# Sequence variants of a minibinder against an Enterococcus DUF1722 protein

The target is a DUF1722 domain-containing protein from Enterococcus.

Target sequence: MNDDNRRLQEFQKSWAQNKYWVMGRSQQAYNAIRQLAKNNQWSDEKQVHYATILASLEEVSPTSKTTRVVAEHIWGYFKKRATPEEKQMFQQLVEDENRIIQEMPRFLKSLQLAYPDAYLAKMRWFDE

Starting binder sequence: SEEEERLLAELEKIGKAKAVIKKKFAKEMAKVIRANQDNEDNFEEFLKALNGLLKIAVEKLRPYNKKEDKAEKKLEKARSQ

This is the structural model for those sequences.
């Protein structure tokens, strides 16, 4: 396996774990990383760019708007299995600007625990 | 060996200098990101600002990367004896 193919695979694994965490802080940073990943070609320069964007996002707090975007994506994994009470809770939180940033991740994590999904279990977005 | 200890100390010094530069550019990049956090209408301008910061960061790190490469090669040679 050549080094560029190995680095592409490492990037793809990292990106899968980080994409919602990134989206929850910046849609434009999310789009920039998607552009980097275009054509499945990787390089040292692209790796530096990706790592620098991730480091910068440590300094960026979520907004209600960016949290809503992520919440809608993650909700799609649960909405067919969710109880009426859980659906109502999602609807209350998704439009509540004062509660969404703190309470939506906790709520969706409780759904992940109740309805485990191996892909979501690895998502950085759920990390505190 | 004394040579190995000197090279490891030099590499530590270079690494600290690089970390200061990397942290500064991560903070500058975060400002660009925060300024456009809820606005997607200016993606091309966002990308230009992002890539401009990356270019400057690469130029500032270049002399440290060169020193680091030289020190690592000397360390590898010293360790092969």
């Amino acid at each position: 396996m050549n080094d560029d193919n190995r680095r592409l695979q490492e990037f793809q694994k990292s990106w899968a774990q980080n994409k919602y965490w990134v989206m929850g802080r910046s849609q434009q940073a999310y789009n920039a990383i998607r552009q980097l990943a275009k054509n499945n070609q990787w390089s040292d320069e692209k790796q530096v760019h990706y790592a620098t964007i991730l480091a910068s996002l440590e300094e960026v707090s979520p907004t209600s708007k960016t949290t809503r975007v992520v919440a809608e994506h993650i909700w799609g994994y649960f909405k067919k299995r969710a109880t009426p009470e859980e659906k109502q809770m999602f609807q209350q939180l998704v439009e509540d600007e004062n509660r969404i940033i703190q309470e939506m991740p906790r709520f969706l994590k409780s759904l992940q625990l109740a309805y485990p999904d191996a892909y979501l279990a690895k998502m950085r977005w759920f990390d505190e | 060996s004394e040579e190995e200890e000197r090279l490891l100390a030099e590499l530590e010094k270079i690494g600290k200098a690089k970390a200061v530069i990397k942290k500064k550019f991560a903070k500058e990049m975060a400002k660009v990101i925060r300024a456009n956090q809820d606005n997607e209408d200016n993606f091309e301008e966002f990308l230009k600002a992002l890539n401009g910061l990356l270019k400057i960061a690469v130029e500032k790190l270049r002399p440290y990367n060169k020193k680091e490469d030289k020190a690592e090669k000397k360390l590898e040679k010293a360790r092969s004896q």

The effect of every mutation is inferred from how a structure prediction model rates the interface, so structures and outcomes alike are computed, not measured.

## Trial 1: Ala26Gln/Asn39Gly

Ala26, in the binder's first helix, rests against target Ala55. Asn39, in the following loop, hydrogen-bonds through its backbone to target Gln28. The model finds the variant about as likely to bind as the start, which remains the working design.

Gln26 still meets target Ala55, while Gly39 has no steady contact. Binder Ala30, Glu40 and Asn42 also let go of target Ser56, Gln27 and Gln28, respectively, suggesting that these contacts are not essential.

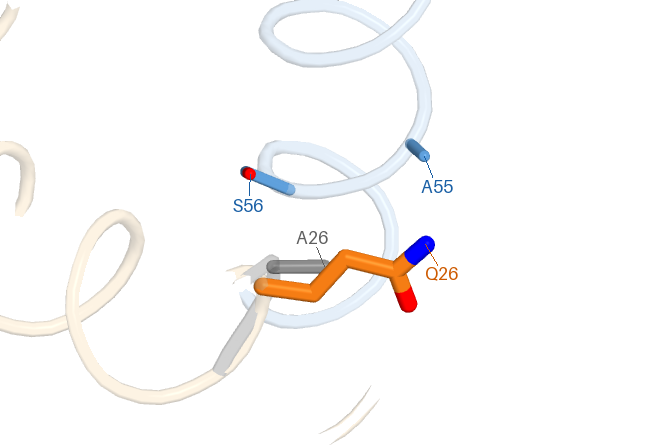
Ala26Gln near target Ala55 and Ser56, with the old side chain in gray, the new one in orange and target residues in blue. Only one of the repeated predictions is pictured each time, with dashes for its possible hydrogen bonds; some don't hold up in repeat predictions, and the text doesn't count them.

## Trial 2: Arg34Ile/Gln37Trp

Arg34, late in the binder's first helix, hydrogen-bonds to the backbone of target Glu59 and leans on Val60. Loop residue Gln37 bonds to the target backbone at Arg25 and Ser61 and touches Thr63. With both replaced, predicted binding becomes far less likely.

The model cannot place this variant confidently, so its contacts are unknown. Isoleucine has no side-chain hydrogen-bonding group and tryptophan is a bulky substitute for an amide, so either could be responsible.

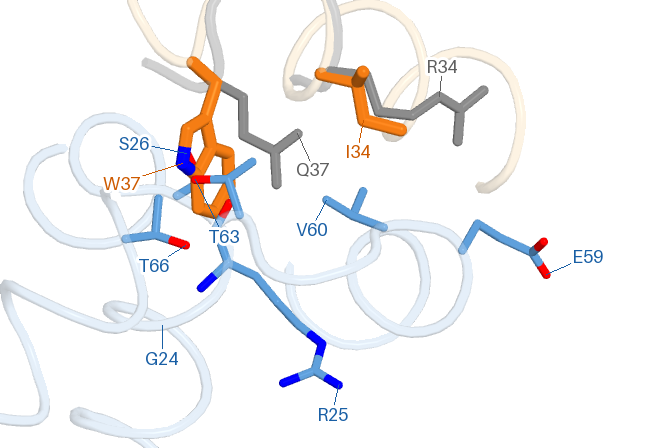
Arg34Ile/Gln37Trp laid onto the working design's pose, near target Arg25, Glu59, Val60 and Thr63.

## Trial 3: Ala26Asn/Asn39Leu

These mutations revisit binder Ala26, beside target Ala55, and binder Asn39, whose backbone bonds to target Gln28. By the model, the pair is far less likely to bind.

Both contacts survive and Asn26 adds a backbone hydrogen bond to target Ser56, although binder Glu40 leaves target Gln27. That hardly explains so large a drop. Asparagine's low helix propensity or leucine's hydrophobicity in a polar loop may contribute.

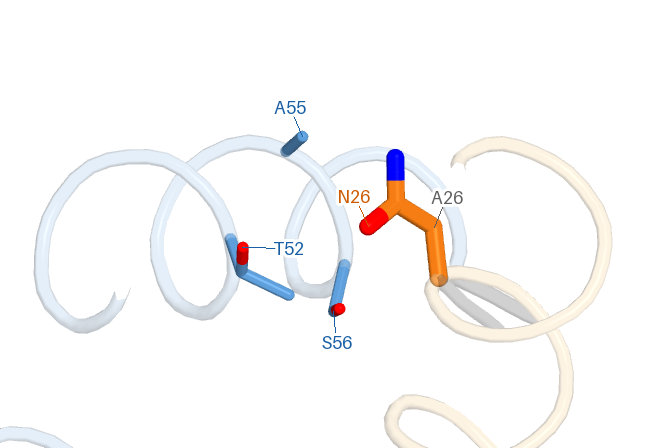
Ala26Asn beside target Thr52, Ala55 and Ser56.

## Trial 4: Asp38Gln/Asn39Leu

In the binder's loop, Asp38 hydrogen-bonds to target Thr63 and lies against Lys65, while its neighbor Asn39 offers its backbone to target Gln28. The modelled chance of binding falls sharply.

No reliable pose emerges. Glutamine removes a negative charge next to a target lysine, which could be costly. Leu39 also appeared in the previous trial, making it a suspect, though neither trial isolates it.

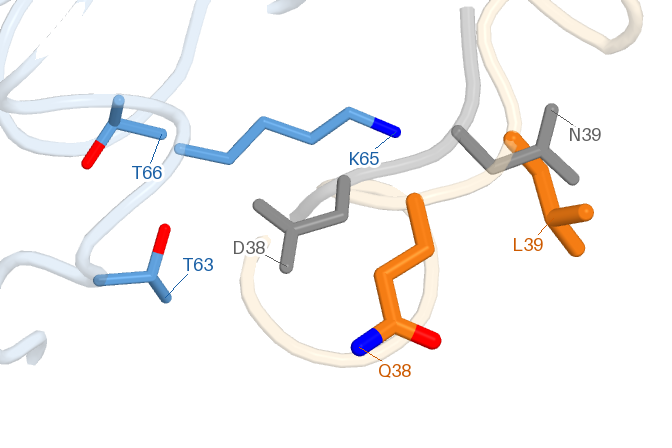
Asp38Gln/Asn39Leu superimposed on the working design's pose, with target Thr63, Lys65 and Thr66.

## Trial 5: Ile33Ser/Leu47Gln

Ile33, on the binder's first helix, nestles against target Leu57 and Val60. Leu47, on its second helix, covers target Ala32. The model rates this variant much less likely to bind.

Its placement is too uncertain for contacts to be read. Both mutations put polar groups opposite nonpolar target side chains, so a loss of hydrophobic burial is the likely cause, with the share of each unknown.

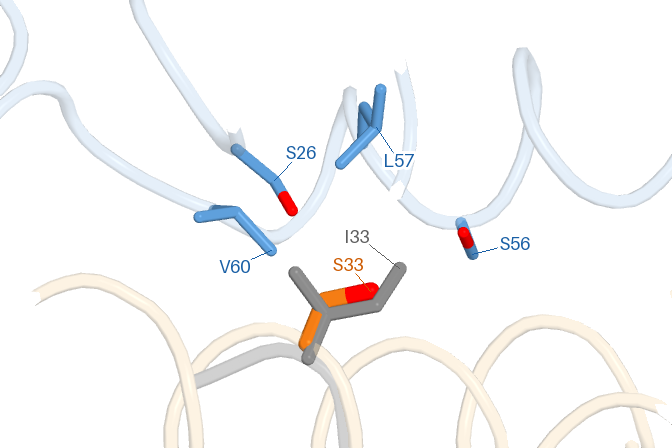
Ile33Ser among target Ser26, Ser56, Leu57 and Val60.

## Trial 6: Asp38His/Glu40Lys

This trial replaces two acidic residues in the binder's loop: Asp38, which engages target Thr63 and Lys65, and Glu40, which touches target Gln27. Binding is less likely in the prediction, and the start stays in place.

His38 preserves the aspartate's contacts, but Lys40 only grazes target Gln27 and Gln28, and binder Gln37 slips off target Thr63. A more positive loop may be a poorer match for a surface that includes target Arg25 and Lys65.

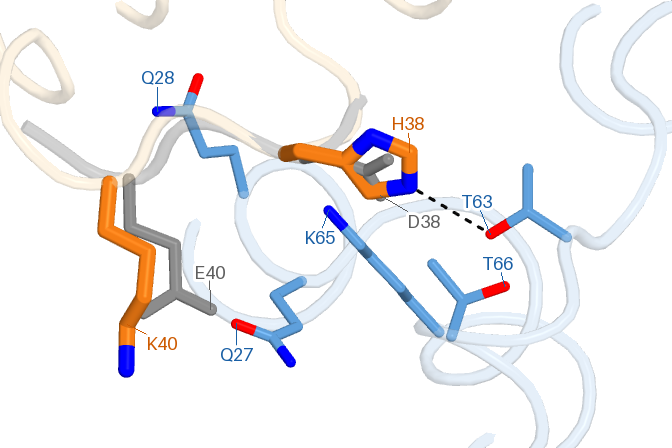
Asp38His/Glu40Lys with target Gln27, Gln28, Thr63 and Lys65.

## Trial 7: Leu50Ala/Leu54Asp

On the binder's second helix, Leu50 contacts target Ile53 and Leu54 contacts target His49. The predicted likelihood of binding hardly moves, and the mutations are not kept.

Ala50 merely brushes target His49, while Asp54 sits against that histidine and hydrogen-bonds to it. Binder Asn42 loses its bond to target Gln28. Either the new polar contact offsets the lost packing, or these leucines contribute little.

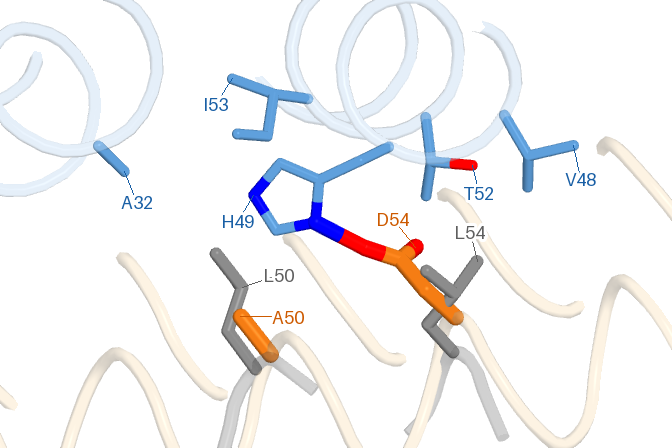
Leu50Ala/Leu54Asp facing target Val48, His49, Thr52 and Ile53.

## Trial 8: Asp38His/Asn42Gln

Binder Asp38, the partner of target Thr63 and Lys65, now changes along with loop residue Asn42, which hydrogen-bonds to target Gln28. The model judges the result less likely to bind.

Here His38 touches target Thr63 without the hydrogen bond and no longer reaches Lys65. Gln42 makes only glancing contact with target Gln28, and binder Gln37 again leaves target Thr63. Both His38 variants share that last loss, hinting that the ring disturbs its neighbor.

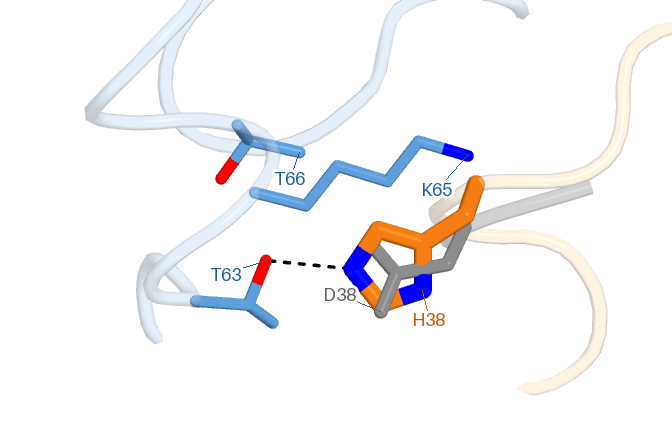
Asp38His next to target Thr63, Lys65 and Thr66.

## Trial 9: Asn39Asp/Ala57Gln

Binder Asn39 bonds to target Gln28 through its backbone, and Ala57, on the second helix, has no consistent contact with the target. This variant is more likely to bind, by the model, and becomes the working design.

Asp39 keeps the backbone bond, and the longer Gln57 reaches target Thr52 to form a new hydrogen bond. That is the most visible explanation, but extra negative charge in the loop could also help.

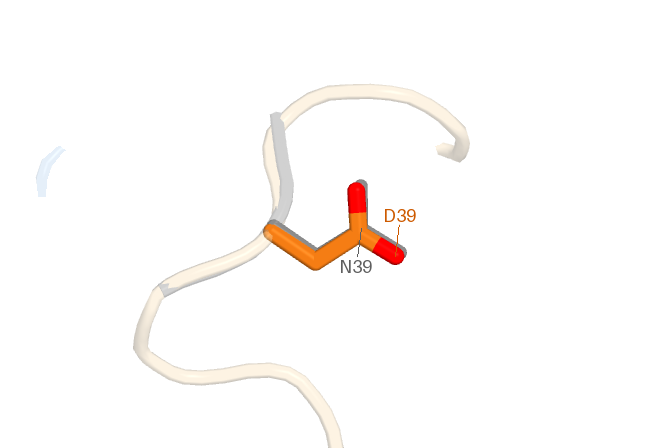
Asn39Asp, with no target residue near enough to be drawn.

## Trial 10: Lys24Ile/Phe43Glu

Lys24, in the binder's first helix, makes no lasting target contact. Phe43, at the start of the second helix, lies across target Gln28, Asn31 and Ala32. The model sees about the same chance of binding, so the working design is unchanged.

Ile24 also stays out of the interface, and Glu43 trades the ring's contacts for a hydrogen bond to target Asn31. This partly polar patch seems to accept either kind of interaction.

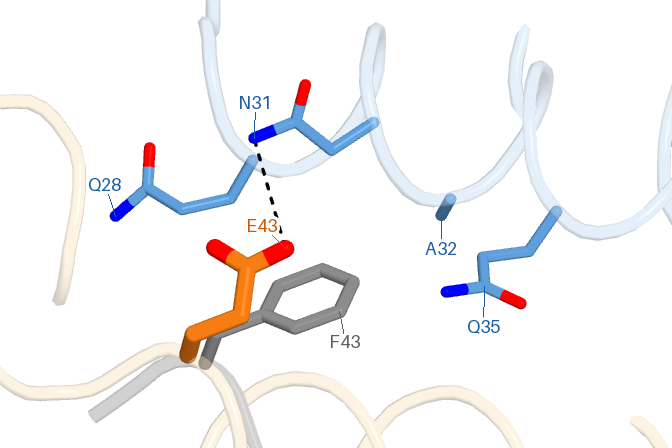
Phe43Glu beside target Gln28, Asn31, Ala32 and Gln35.

## Trial 11: Arg34Gly/Asn42Gln

Binder Arg34 bonds to the backbone of target Glu59 and rests on Val60, whereas binder Asn42 only skims target Gln28 in the working design. Together, the mutations lower the predicted likelihood of binding.

Gly34 has no steady contact, and Gln42 is as peripheral as the asparagine was. Binder Gln37 picks up target Val60, but binder Asn36 loses its backbone bond to target Gln28. Removing the arginine plausibly matters, and glycine may also loosen the helix, though Gln42 cannot be excluded.

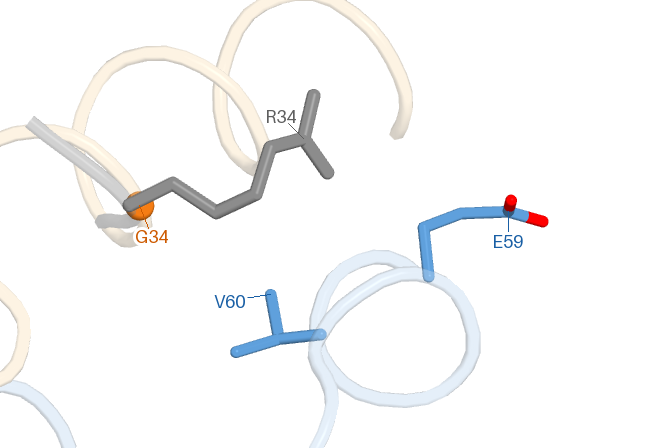
Arg34Gly opposite target Glu59 and Val60.

## Trial 12: Asp38Leu/Glu40Thr

In the working design, Asp38 contacts target Thr63 and Lys65, hydrogen-bonding to the former and, through its backbone, to the latter. Binder Glu40 touches target Gln27. The variant comes out of the model less likely to bind.

Leu38 lies against target Lys65 without those bonds, Thr40 retains the contact with target Gln27, and binder Asn36 releases target Gln28. Leucine cannot accept a side-chain hydrogen bond or complement a lysine's charge, which probably contributes.

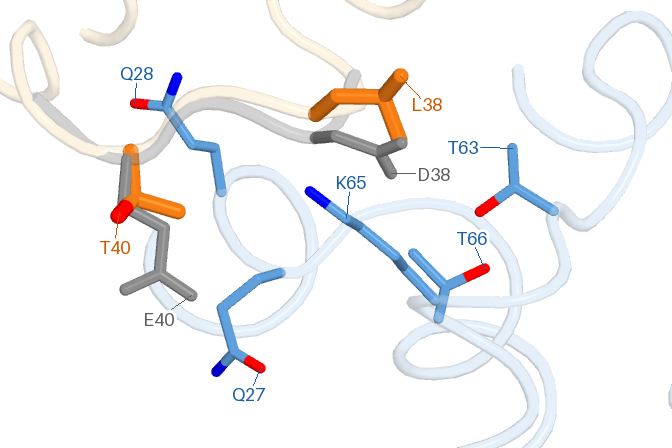
Asp38Leu/Glu40Thr with target Gln27, Gln28, Thr63 and Lys65.

## Trial 13: Met29Ile/Ala30Ile

On the binder's first helix, Met29 stretches over target Thr52, Ile53 and Ser56, and Ala30 sits close to target Ser56 and Glu59. The model makes binding far less likely for this pair.

Ile30 keeps the alanine's partners, but Ile29 reaches only target Ser56. Binder Ala26 loses target Ala55, and binder Asn36 loses target Gln28. New contacts from binder Phe43 to target Gln35 and binder Leu54 to target Ile53 do not compensate. Adjacent beta-branched residues probably fit poorly where a flexible methionine and a small alanine lay.

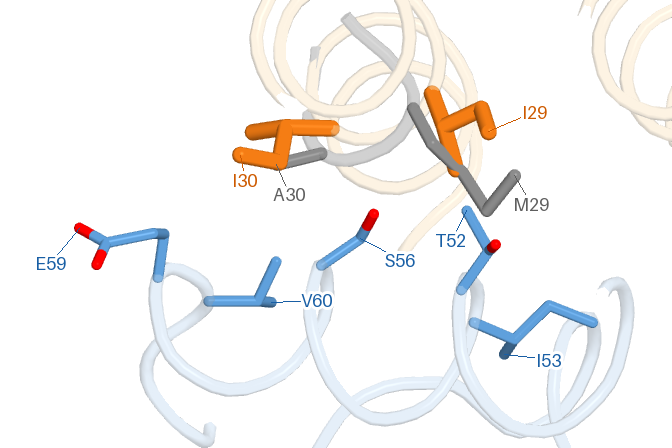
Met29Ile/Ala30Ile against target Thr52, Ile53, Ser56 and Glu59.

## Trial 14: Phe25Lys/Ala30Tyr

Phe25, in the binder's first helix, has only a marginal contact with target Thr52, while binder Ala30 adjoins target Ser56 and Glu59. Predicted binding is less likely than for the working design.

Lys25 remains marginal. Tyr30 lies on target Glu59 and Val60, while binder Ile33 loses that valine and binder Arg34 loses its bond to that glutamate's backbone. Binder Val58 gains target Glu45. The large ring appears to crowd its neighbors, consistent with a preference for a small residue at position 30.

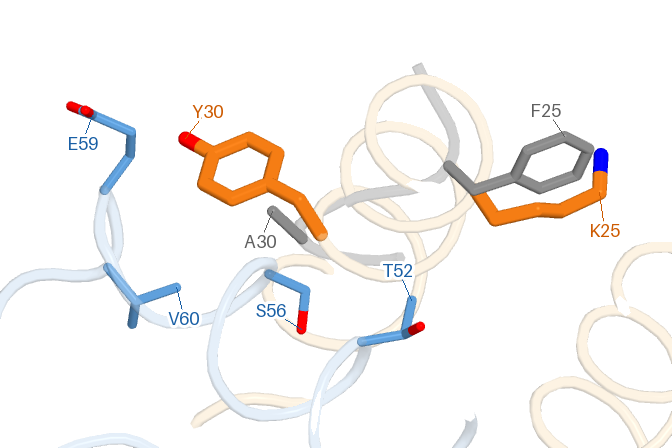
Phe25Lys/Ala30Tyr near target Thr52, Ser56, Glu59 and Val60.

## Trial 15: Gln37Trp/Phe46Leu

Binder Gln37 bridges the backbones of target Arg25 and Ser61 and touches Thr63. Phe46, on the binder's second helix, presses against target Gln28 and Ala29. According to the model, the mutant is far less likely to bind.

There is no dependable pose to inspect. Both Trp37 variants behave this way, which suggests that the glutamine's bridge is important, although shrinking Phe46 may add to the loss.

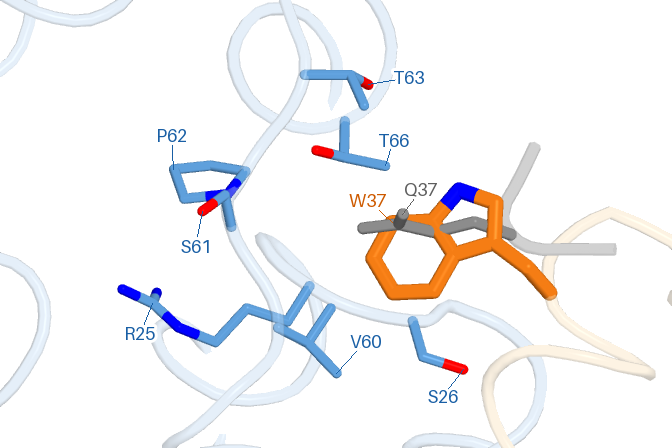
Gln37Trp surrounded by target Arg25, Ser26, Val60, Ser61 and Thr63.

## Trial 16: Asp38Leu/Asp39Asn

Binder Asp38, bonded to target Thr63 and Lys65, becomes leucine. Asp39, whose backbone bonds to target Gln28, returns to its starting asparagine. The computed chance of binding goes down.

Leu38 has no stable partner and Asn39 scarcely reaches target Gln28. Binder Asn36 and Gln37 lose contacts with target Gln28 and Thr63, respectively. The loop seems to sit less snugly without these acids, and every replacement of Asp38 so far has accompanied a decline.

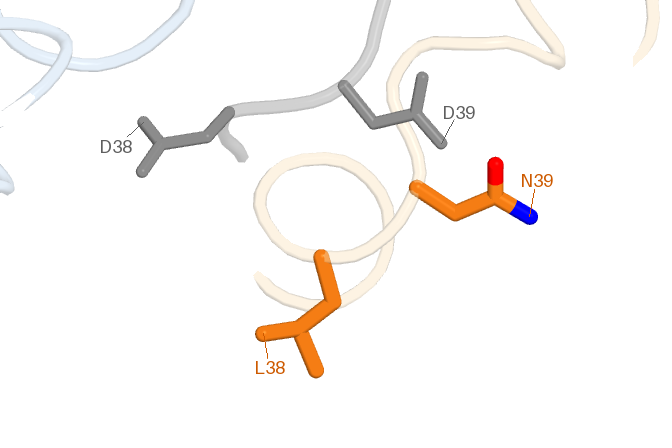
Asp38Leu/Asp39Asn, with the old binder laid onto the new pose and no target residue close enough to draw.

## Trial 17: Glu40Asp/Leu54Val

Both mutations shorten a binder side chain while preserving its character. Glu40, in the loop, touches target Gln27, and Leu54, on the second helix, touches target His49 and Thr52. The model finds this variant far more likely to bind, and it becomes the working design.

Asp40 shifts to target Gln28, and Val54 settles on target Val48 and His49. Binder Phe43, Gln57 and Val58 gain target Gln35, Val48 and Glu45, respectively, while binder Ala30 gives up target Glu59. The shorter side chains may let the second helix seat more closely, but their separate effects are unknown.

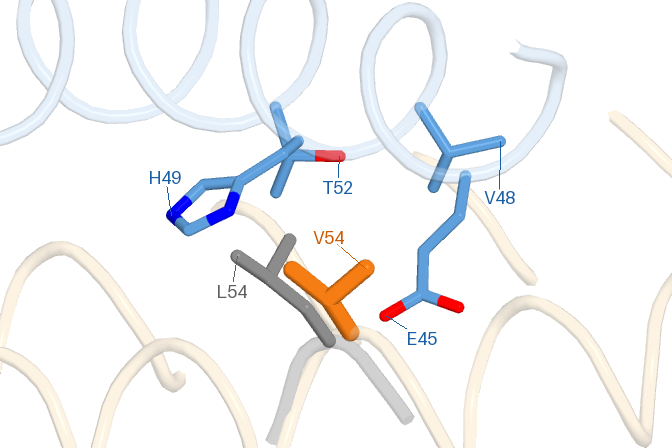
Leu54Val facing target Glu45, Val48, His49 and Thr52.

## The best design

The design from trial 17 is the best overall. It carries Asn39Asp/Glu40Asp/Leu54Val/Ala57Gln and is, by the model, far more likely to bind than the start, with a confidently predicted interface.

Final sequence: SEEEERLLAELEKIGKAKAVIKKKFAKEMAKVIRANQDDDDNFEEFLKALNGLVKIQVEKLRPYNKKEDKAEKKLEKARSQ

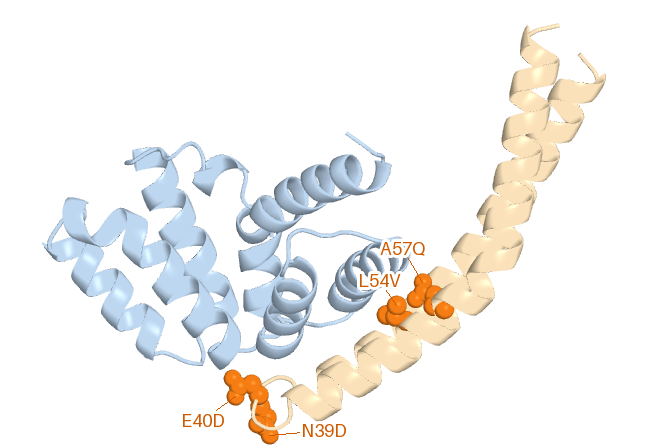
The whole final complex, with the target in pale blue, the binder in pale orange and side chains that differ from the start as orange spheres.

## What this target wants from a binder

Because the mutations come in pairs, preferences at single positions are inferences. On the binder's first helix, the predictions favor a flexible hydrophobic Met29 over target Thr52 and Ile53, a small Ala30 by target Ser56, and a nonpolar Ile33 against target Leu57 and Val60. Binder Arg34 supplies a hydrogen bond to the backbone of target Glu59.

In the loop, they favor polar and acidic side chains: Gln37 bridging the target backbone at Arg25 and Ser61, Asp38 at target Thr63 and Lys65, and aspartates at positions 39 and 40 near target Gln28.

On the second helix, the favored arrangement has a compact Val54 against target Val48 and His49, and Gln57 bonding to target Thr52. Hydrophobic Phe46 and Leu47 are best retained on the available evidence, while binder positions 43 and 50 appear more tolerant.

The predictions disfavor variants with bulk at binder positions 30 or 37, isoleucine at 29, serine at 33, asparagine at 26 together with leucine at 39, loss of Arg34 or Asp38, or leucines or added positive charge in the loop.